Scientist: One arginine stands out in this site: it is the only basic side chain among several acidic ones, on an edge of strands that is otherwise mostly nonpolar. The target is 23S rRNA (uracil-C(5))-methyltransferase RlmCD, perhaps one domain of it, and the binder is a 75-residue helical minibinder.
Target sequence: MARQGLRPDVVVLDPPRRGCAREALDAVIAMKAPRLVYVSCEPGTLARDLRYLAIRGYQVREVQPVDMFPWTHHVESIVLMTNSGLKGK
Starting design, the first baseline: GFRRLMREVLEALRELLENPEMRAANPGVSDEEVEEFRERNARFLAAPVTRELKREFARYLRAFARRFASFFASQ

In silico complex, binder last:
């Protein structure tokens, strides 16, 4: 589907604590979206998945913390990544 | 900052919400649901950034990813 003519301007990733399955990351990369937004509740799998995406050309541009529950110490991150080779086409 | 990230993301999502191919790929999403996402999108672009708005934006991204799963990794 995605390769047949649709290249989305952004893909949103919202995985569980275990992060993204490798197959999901590969599918997202194949869409060739110039922007990825990753919403993460787990820093360890975020870091792993970001490293994988970086190998494929997606550079981290912004990391913004969000305190989802003021009474907890759990902070979620919204990460914007871009692939400059894909932007502006 | 947060507003810069939010604006860039929301503008890209607005383009997807207006894309007929996006609608064709997600036939289970009604016109009313799409309009609801468009209205939420516009509200974020107009609102001052507060701690509560940041939480609402994170929830919006999750809702978007879950509802338009044909092009997104929401799992």
């Amino acid at each position: 589907m995605a390769r047949q003519g649709l290249r989305p301007d952004v893909v949103v990733l919202d995985p569980p604590r275990r992060g993204c399955a490798r197959e999901a990351l590969d599918a997202v990369i194949a869409m060739k979206a110039p922007r990825l937004v990753y919403v993460s509740c787990e820093p360890g799998t975020l870091a792993r998945d970001l490293r994988y995406l970086a190998i494929r050309g997606y550079q981290v541009r912004e990391v913004q913390p969000v305190d989802m529950f003021p009474w907890t110490h759990h902070v979620e991150s919204i990460v914007l990544m871009t692939n400059s080779g894909l932007k502006g086409k | 900052g947060f507003r810069r990230l939010m604006r860039e993301v929301l503008e890209a999502l607005r383009e997807l919400l207006e894309n007929p191919e996006m609608r064709a790929a997600n036939p289970g999403v009604s016109d009313e649901e799409v309009e609801e996402f468009r209205e939420r999108n516009a509200r974020f672009l107009a609102a001052p950034v507060t701690r509560e708005l940041k939480r609402e934006f994170a929830r919006y991204l999750r809702a978007f990813a879950r509802r338009f799963a044909s092009f997104f990794a929401s799992q």

Colleague: That arginine is the target's Arg35. Around it lie Val10, Val11, Val12, Val37, Val39, Val66, Ile78 and Leu80, with Asp9, Asp14, Glu62 and Glu76 supplying negative charge. Every verdict on binding here rests on a model's predicted score for the interface, and the structures are modelled too; nothing has been measured.

Scientist: Start on the binder's helix 1, with leucine 5 to tryptophan, together with glutamine 75 to tyrosine in the end loop. How does that variant do?

Colleague: Predicted binding is far weaker, so the baseline stays. Leu5 lies against the target's Glu62, Gln64, Ile78 and Leu80, while Gln75 has no lasting contact. With both changes, the model finds no placement it trusts. Tryptophan's bulk may be too much for the space leucine fills, though the pair is not separated.

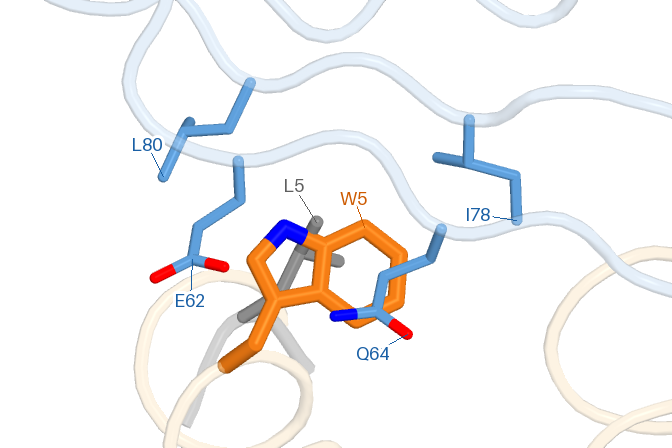
Leucine 5 to tryptophan, with the old side chain gray, the new one orange, and the target's Glu62, Gln64, Ile78 and Leu80 blue. Dashes in these pictures mark polar contacts in a single prediction; the description keeps to bonds found in a majority of the models.

Scientist: Further along helix 1, what about alanine 12 to leucine?

Colleague: It is computed to be unfavorable, and it is not kept. Ala12 rests on the target's Val10. Leu12 keeps that contact and adds Arg35, but the binder's Leu13 loses Val10, Arg62 loses Val39 and Phe71 loses Leu6. The larger side chain probably crowds its neighbors.

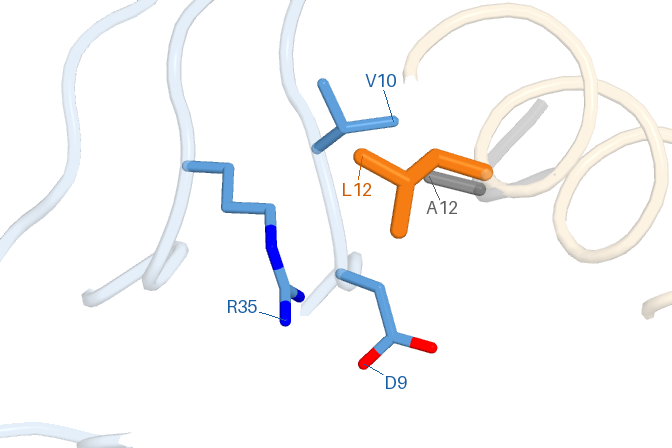
Alanine 12 to leucine, near the target's Asp9, Val10 and Arg35.

Scientist: Back to position 5: leucine 5 to proline, with phenylalanine 72 to valine on helix 4?

Colleague: This variant is predicted to destabilize the complex badly, and the baseline is unchanged. Leu5 has the four contacts already described, and Phe72 covers the target's Val11 and Val12. Neither replacement ends up in a reliable modelled position. Both new side chains are smaller and may fill less of the nonpolar surface, but the blame can't be divided.

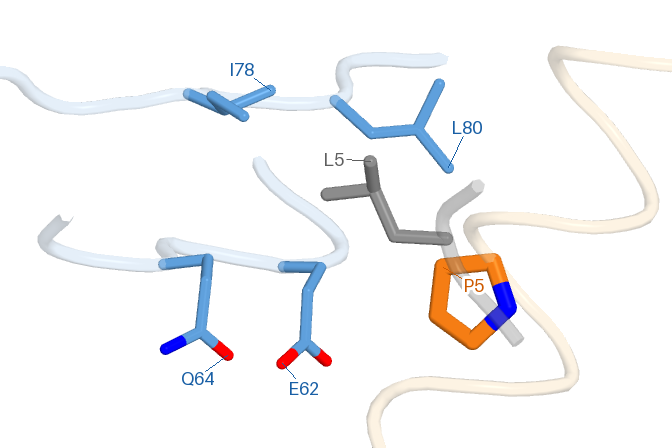
Leucine 5 to proline, near the target's Glu62, Gln64, Ile78 and Leu80.

Scientist: Now glutamate 15 to arginine, on helix 1.

Colleague: That one is predicted to be helpful, and it joins the baseline. Glu15 sits close to the target's Asp9, negative against negative. Arg15 forms a salt bridge with Asp9 instead, and Ala12 now touches Asp9 too. The costs are a like charge near Arg35 and the loss of Arg62's contact with Val39. Since this is a single change, the gain belongs to it, most likely through the reversed charge.

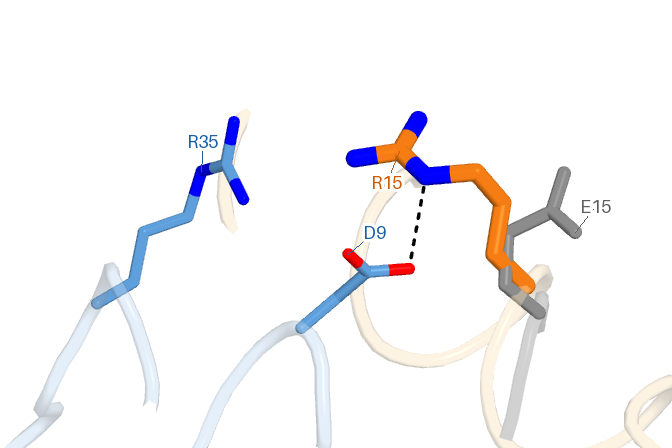
Glutamate 15 to arginine, near the target's Asp9 and Arg35.

Scientist: With Arg15 in place, what does phenylalanine 72 to leucine do?

Colleague: It is predicted to be harmless, with strength about the same, so the baseline keeps phenylalanine. In this baseline's model Phe72 has no lasting target contact, and Leu72 only grazes Val12. The binder's Phe71 gains Pro8. One nonpolar side chain standing in for another may explain the small effect.

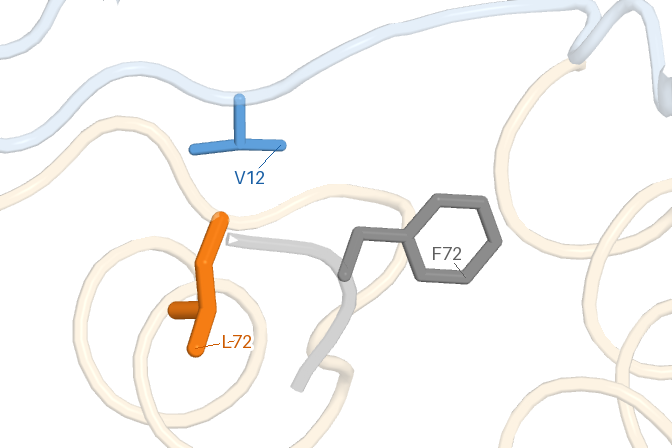
Phenylalanine 72 to leucine, with the old binder laid onto the new pose, near the target's Val12.

Scientist: Two changes on helix 1 next: arginine 4 to asparagine and glutamate 8 to isoleucine.

Colleague: Together they leave predicted binding essentially level, and neither is carried forward. Arg4 has a salt bridge with the target's Glu62; Asn4 replaces it with a hydrogen bond. Glu8 pairs with Arg35 and touches Leu80, whereas Ile8 keeps only Leu80. Two salt bridges go at no net predicted cost, perhaps because some polar and nonpolar contact remains.

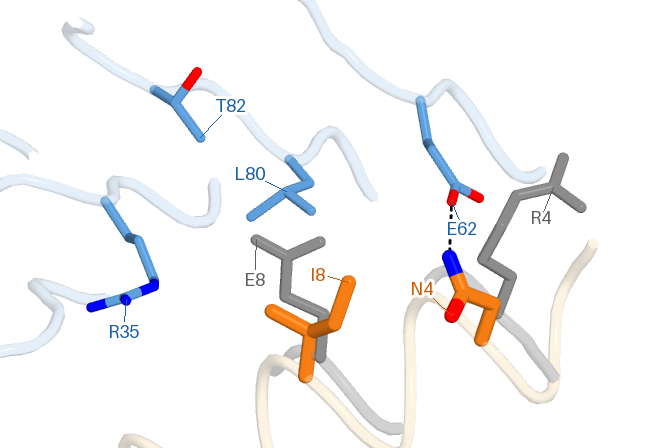
Arginine 4 to asparagine and glutamate 8 to isoleucine, near the target's Arg35, Glu62, Leu80 and Thr82.

Scientist: And leucine 5 to phenylalanine, with lysine 54 to arginine on helix 4?

Colleague: Predicted binding is weaker, and the baseline holds. Phe5 reaches the same four target residues as Leu5. Lys54 rests on Val66, while the side chain of Arg54 hydrogen-bonds to the backbone of Pro65. Nearby, Phe2 loses Val66 and Ile78, and Arg4 loses its salt bridge with Glu62. The bulkier ring at position 5 may disturb those neighbors, but the two changes came together.

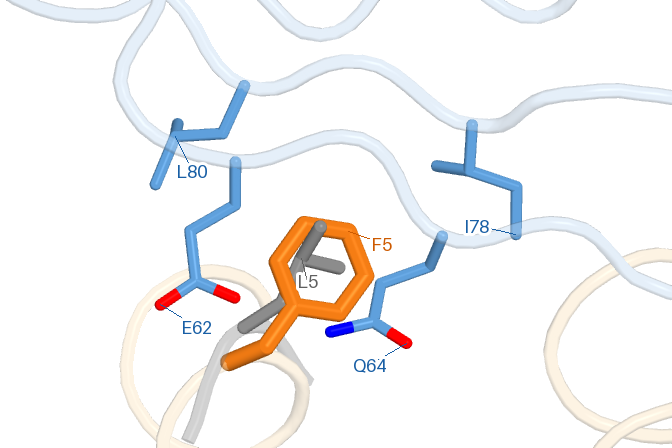
Leucine 5 to phenylalanine, near the target's Glu62, Gln64, Ile78 and Leu80.

Scientist: On helix 4, consider arginine 55 to leucine with leucine 61 to asparagine.

Colleague: This is computed to be strongly unfavorable, and it is dropped. Arg55's side chain hydrogen-bonds to the backbone of the target's Asp67 and lies against Met68 and Pro70. Leu61 covers Val12, Val39 and Ile78. After the changes, no trustworthy pose emerges. Each swap puts the opposite polarity where the old contacts were, which may be why, though neither was modelled alone.

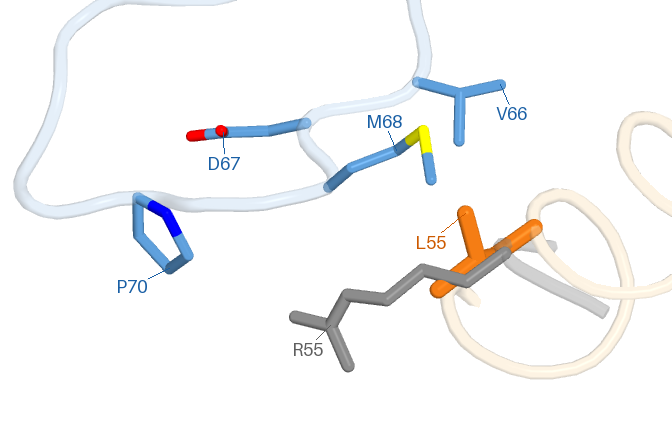
Arginine 55 to leucine, near the target's Val66, Asp67, Met68 and Pro70.

Scientist: What if both leucines change, leucine 5 to methionine and leucine 61 to alanine?

Colleague: The pair is predicted to be harmful, and the baseline stays put. Met5 keeps all of Leu5's contacts. Ala61 loses Val39 and Ile78 and just brushes Val12, although Arg62 picks up Val39. The contacts point to alanine being too short at 61, without proving it.

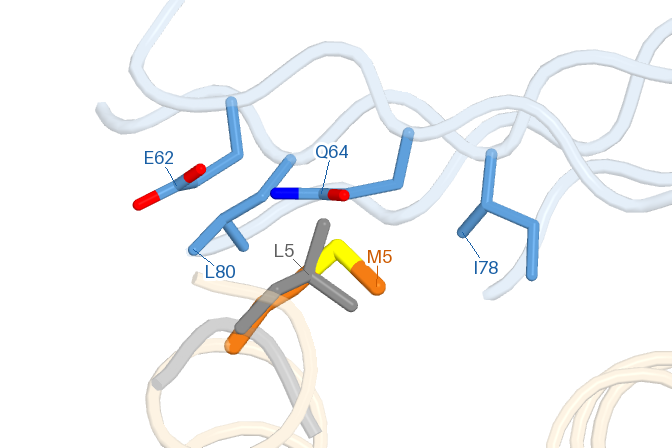
Leucine 5 to methionine, near the target's Glu62, Gln64, Ile78 and Leu80.

Scientist: Next, methionine 22 to leucine on helix 2 and alanine 58 to valine on helix 4.

Colleague: The variant is predicted to stabilize the complex, and both changes enter the baseline. Ala58 touches only Met68 of the target; Val58 reaches Val66, Met68, Glu76 and Ile78. Met22 has a faint contact with Leu6, and Leu22 has none that lasts. The added nonpolar bulk at 58 looks like the likelier source, but the pair shares the credit.

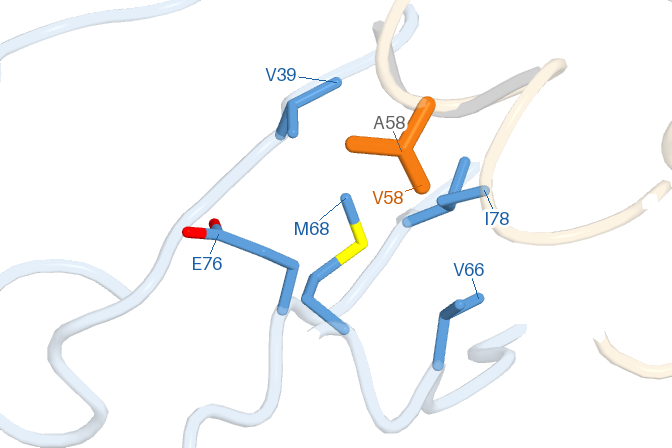
Alanine 58 to valine, near the target's Val39, Val66, Met68, Glu76 and Ile78.

Scientist: From that baseline, glutamate 21 to arginine on helix 2, plus phenylalanine 71 to tyrosine on helix 4?

Colleague: Predicted binding is stronger again, and both are carried forward. Glu21 has a marginal contact with the target's Gly5, which Arg21 makes firmer. Phe71 skims Met31; Tyr71 skims Met31 and Pro8. Leu16 loses Pro8. These shifts are too modest to explain the gain, or to say which change brings it.

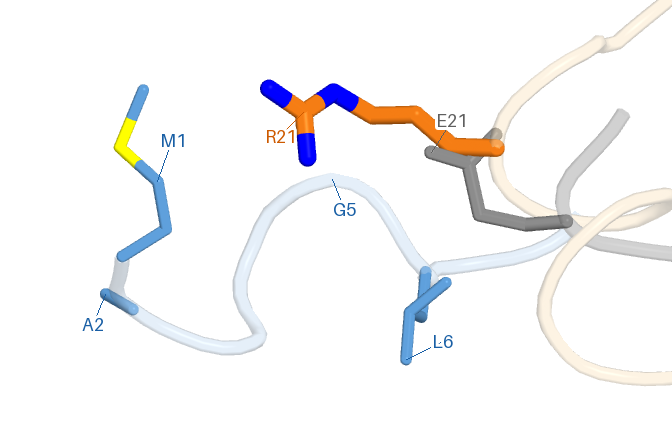
Glutamate 21 to arginine, near the target's Met1, Ala2, Gly5 and Leu6.

Scientist: Position 55 again: arginine 55 to valine, along with phenylalanine 72 to isoleucine.

Colleague: It is computed to be unfavorable, so the baseline keeps Arg55 and Phe72. Arg55's side chain now hydrogen-bonds to the backbone of both Asp67 and Met68. Val55 cannot do that, and it keeps Met68 but loses Pro70. Ile72 gives up Val11 and Val12 for a light touch on Met31. Elsewhere, Leu22 loses Leu6 and Pro8, while Arg21 gains Leu6. The two changes remain entangled.

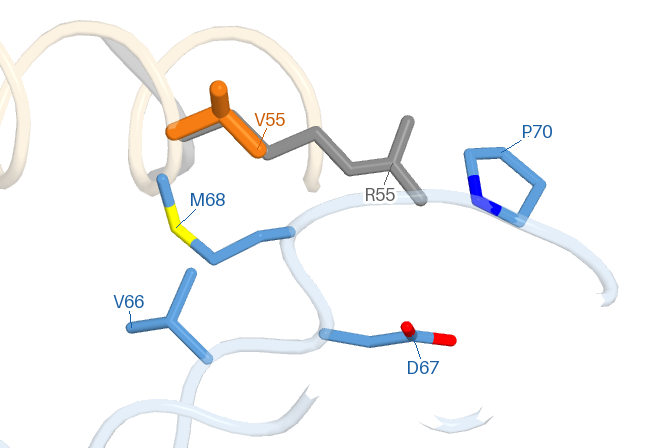
Arginine 55 to valine, near the target's Val66, Asp67, Met68 and Pro70.

Scientist: How about arginine 62 to histidine on helix 4, with alanine 73 to tryptophan in the end loop?

Colleague: Predicted binding is weaker, and neither is kept. Arg62 makes salt bridges with the target's Asp14 and Glu76. His62 offers hydrogen bonds to both and gains Val39, while Trp73 finds Pro15 and Ala24. Yet Leu22 loses Leu6 and Pro8. Histidine usually carries less positive charge than arginine, which may matter between two acids, but tryptophan could share the blame.

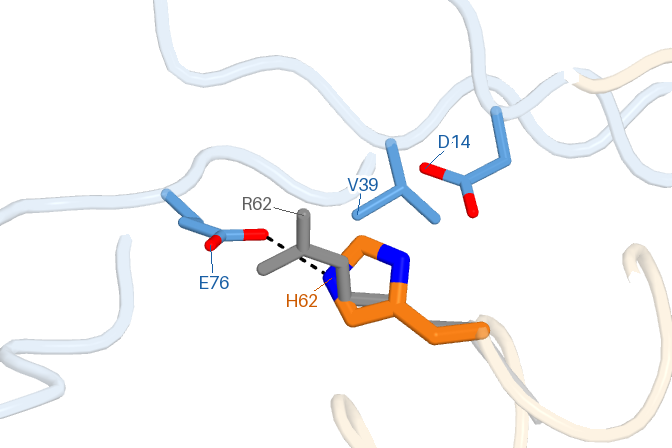
Arginine 62 to histidine, near the target's Asp14, Val39 and Glu76.

Scientist: Near the start of helix 1, phenylalanine 2 to lysine, alone?

Colleague: This change is predicted to be very harmful, and the baseline is untouched. Phe2 covers the target's Gln64, Val66 and Ile78; Lys2 keeps only Gln64, and the whole pose shifts. Leu5 also loses Gln64. A charged side chain is probably a poor substitute for an aromatic one against valine and isoleucine.

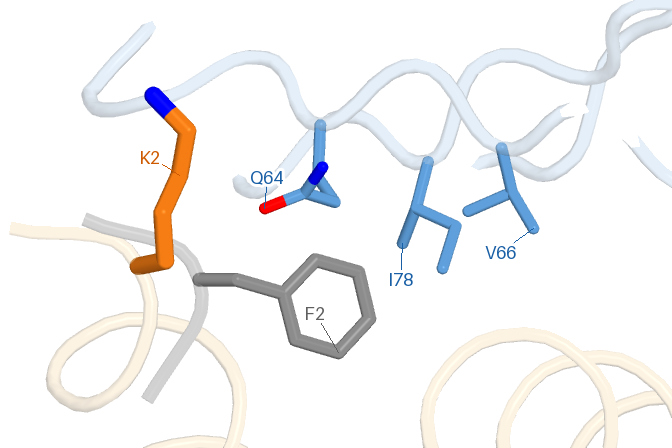
Phenylalanine 2 to lysine, near the target's Gln64, Val66 and Ile78.

Scientist: Suppose two residues return to their starting identities: leucine 22 to methionine and tyrosine 71 to phenylalanine.

Colleague: Together they are predicted to destabilize the complex, so Leu22 and Tyr71 stay. Leu22 lies on the target's Leu6 and Pro8 in this baseline, while Met22 only skims Leu6. Phe71 gains Leu6, and Arg59 loses Met68. The contacts are mixed and give no clear reason, but at least one of the two residues seems to earn its place.

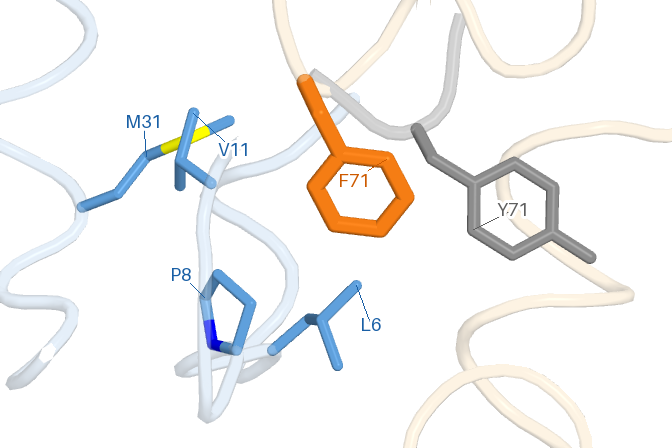
Tyrosine 71 to phenylalanine, with the old binder laid onto the new pose, near the target's Leu6, Pro8, Val11 and Met31.

Scientist: And leucine 61 to isoleucine with phenylalanine 72 to arginine, both on helix 4?

Colleague: Predicted binding is much weaker, and the baseline stands. Ile61 keeps the target's Val39 but loses Ile78. Arg72 trades firm contact with Val11 and Val12 for a passing one with Val12 and Met31. Phe2 loses Ile78 as well. Arginine's charge probably suits that valine surface badly, though the isoleucine may contribute.

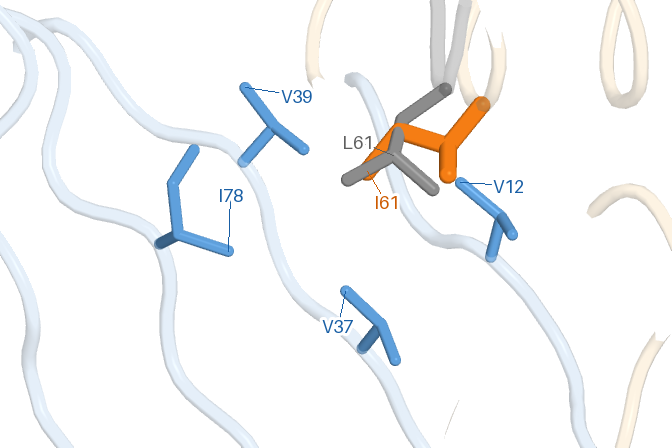
Leucine 61 to isoleucine, near the target's Val12, Val37, Val39 and Ile78.

Scientist: So which design is the overall best?

Colleague: The last baseline, with arginine at 15 and 21, leucine at 22, valine at 58 and tyrosine at 71. It is predicted to bind far more strongly than the starting design, though whether it binds at all is unknown.
Final design: GFRRLMREVLEALRRLLENPRLRAANPGVSDEEVEEFRERNARFLAAPVTRELKREFVRYLRAFARRFASYFASQ

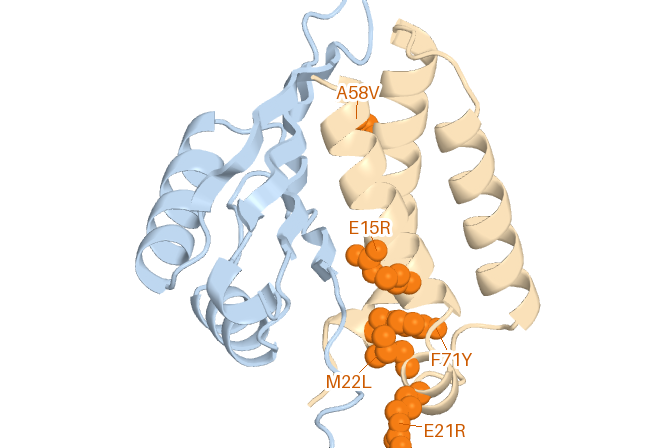
The whole final complex, target pale blue and binder pale orange, with the side chains that differ from the start as orange spheres.

Scientist: What does this target want from a binder, then?

Colleague: The predictions favor a nonpolar core with charges placed around it. Phe2 should stay large and nonpolar over Val66 and Ile78; lysine there fails by itself. Leucine is the safest choice at 5, since tryptophan, proline, phenylalanine and methionine all appear in weaker variants, though never alone. Leucine also looks best at 61, with the same caveat, and valine at 58 seems to add useful cover. Position 12 wants something small.

Scientist: And the charges?

Colleague: Arginine at 15 answers Asp9, the clearest single gain; an acid there is best avoided. Arginine at 62 sits between Asp14 and Glu76, and arginine at 55 holds the backbone near Asp67. Their replacements do worse, but always in company. The salt bridges from 4 and 8 look less essential, since losing both together costs nothing in the predictions. Position 72 accepts leucine, at least in the earlier baseline, while arginine there is a poor bet. The reasons for favoring residues 21, 22 and 71 remain unclear.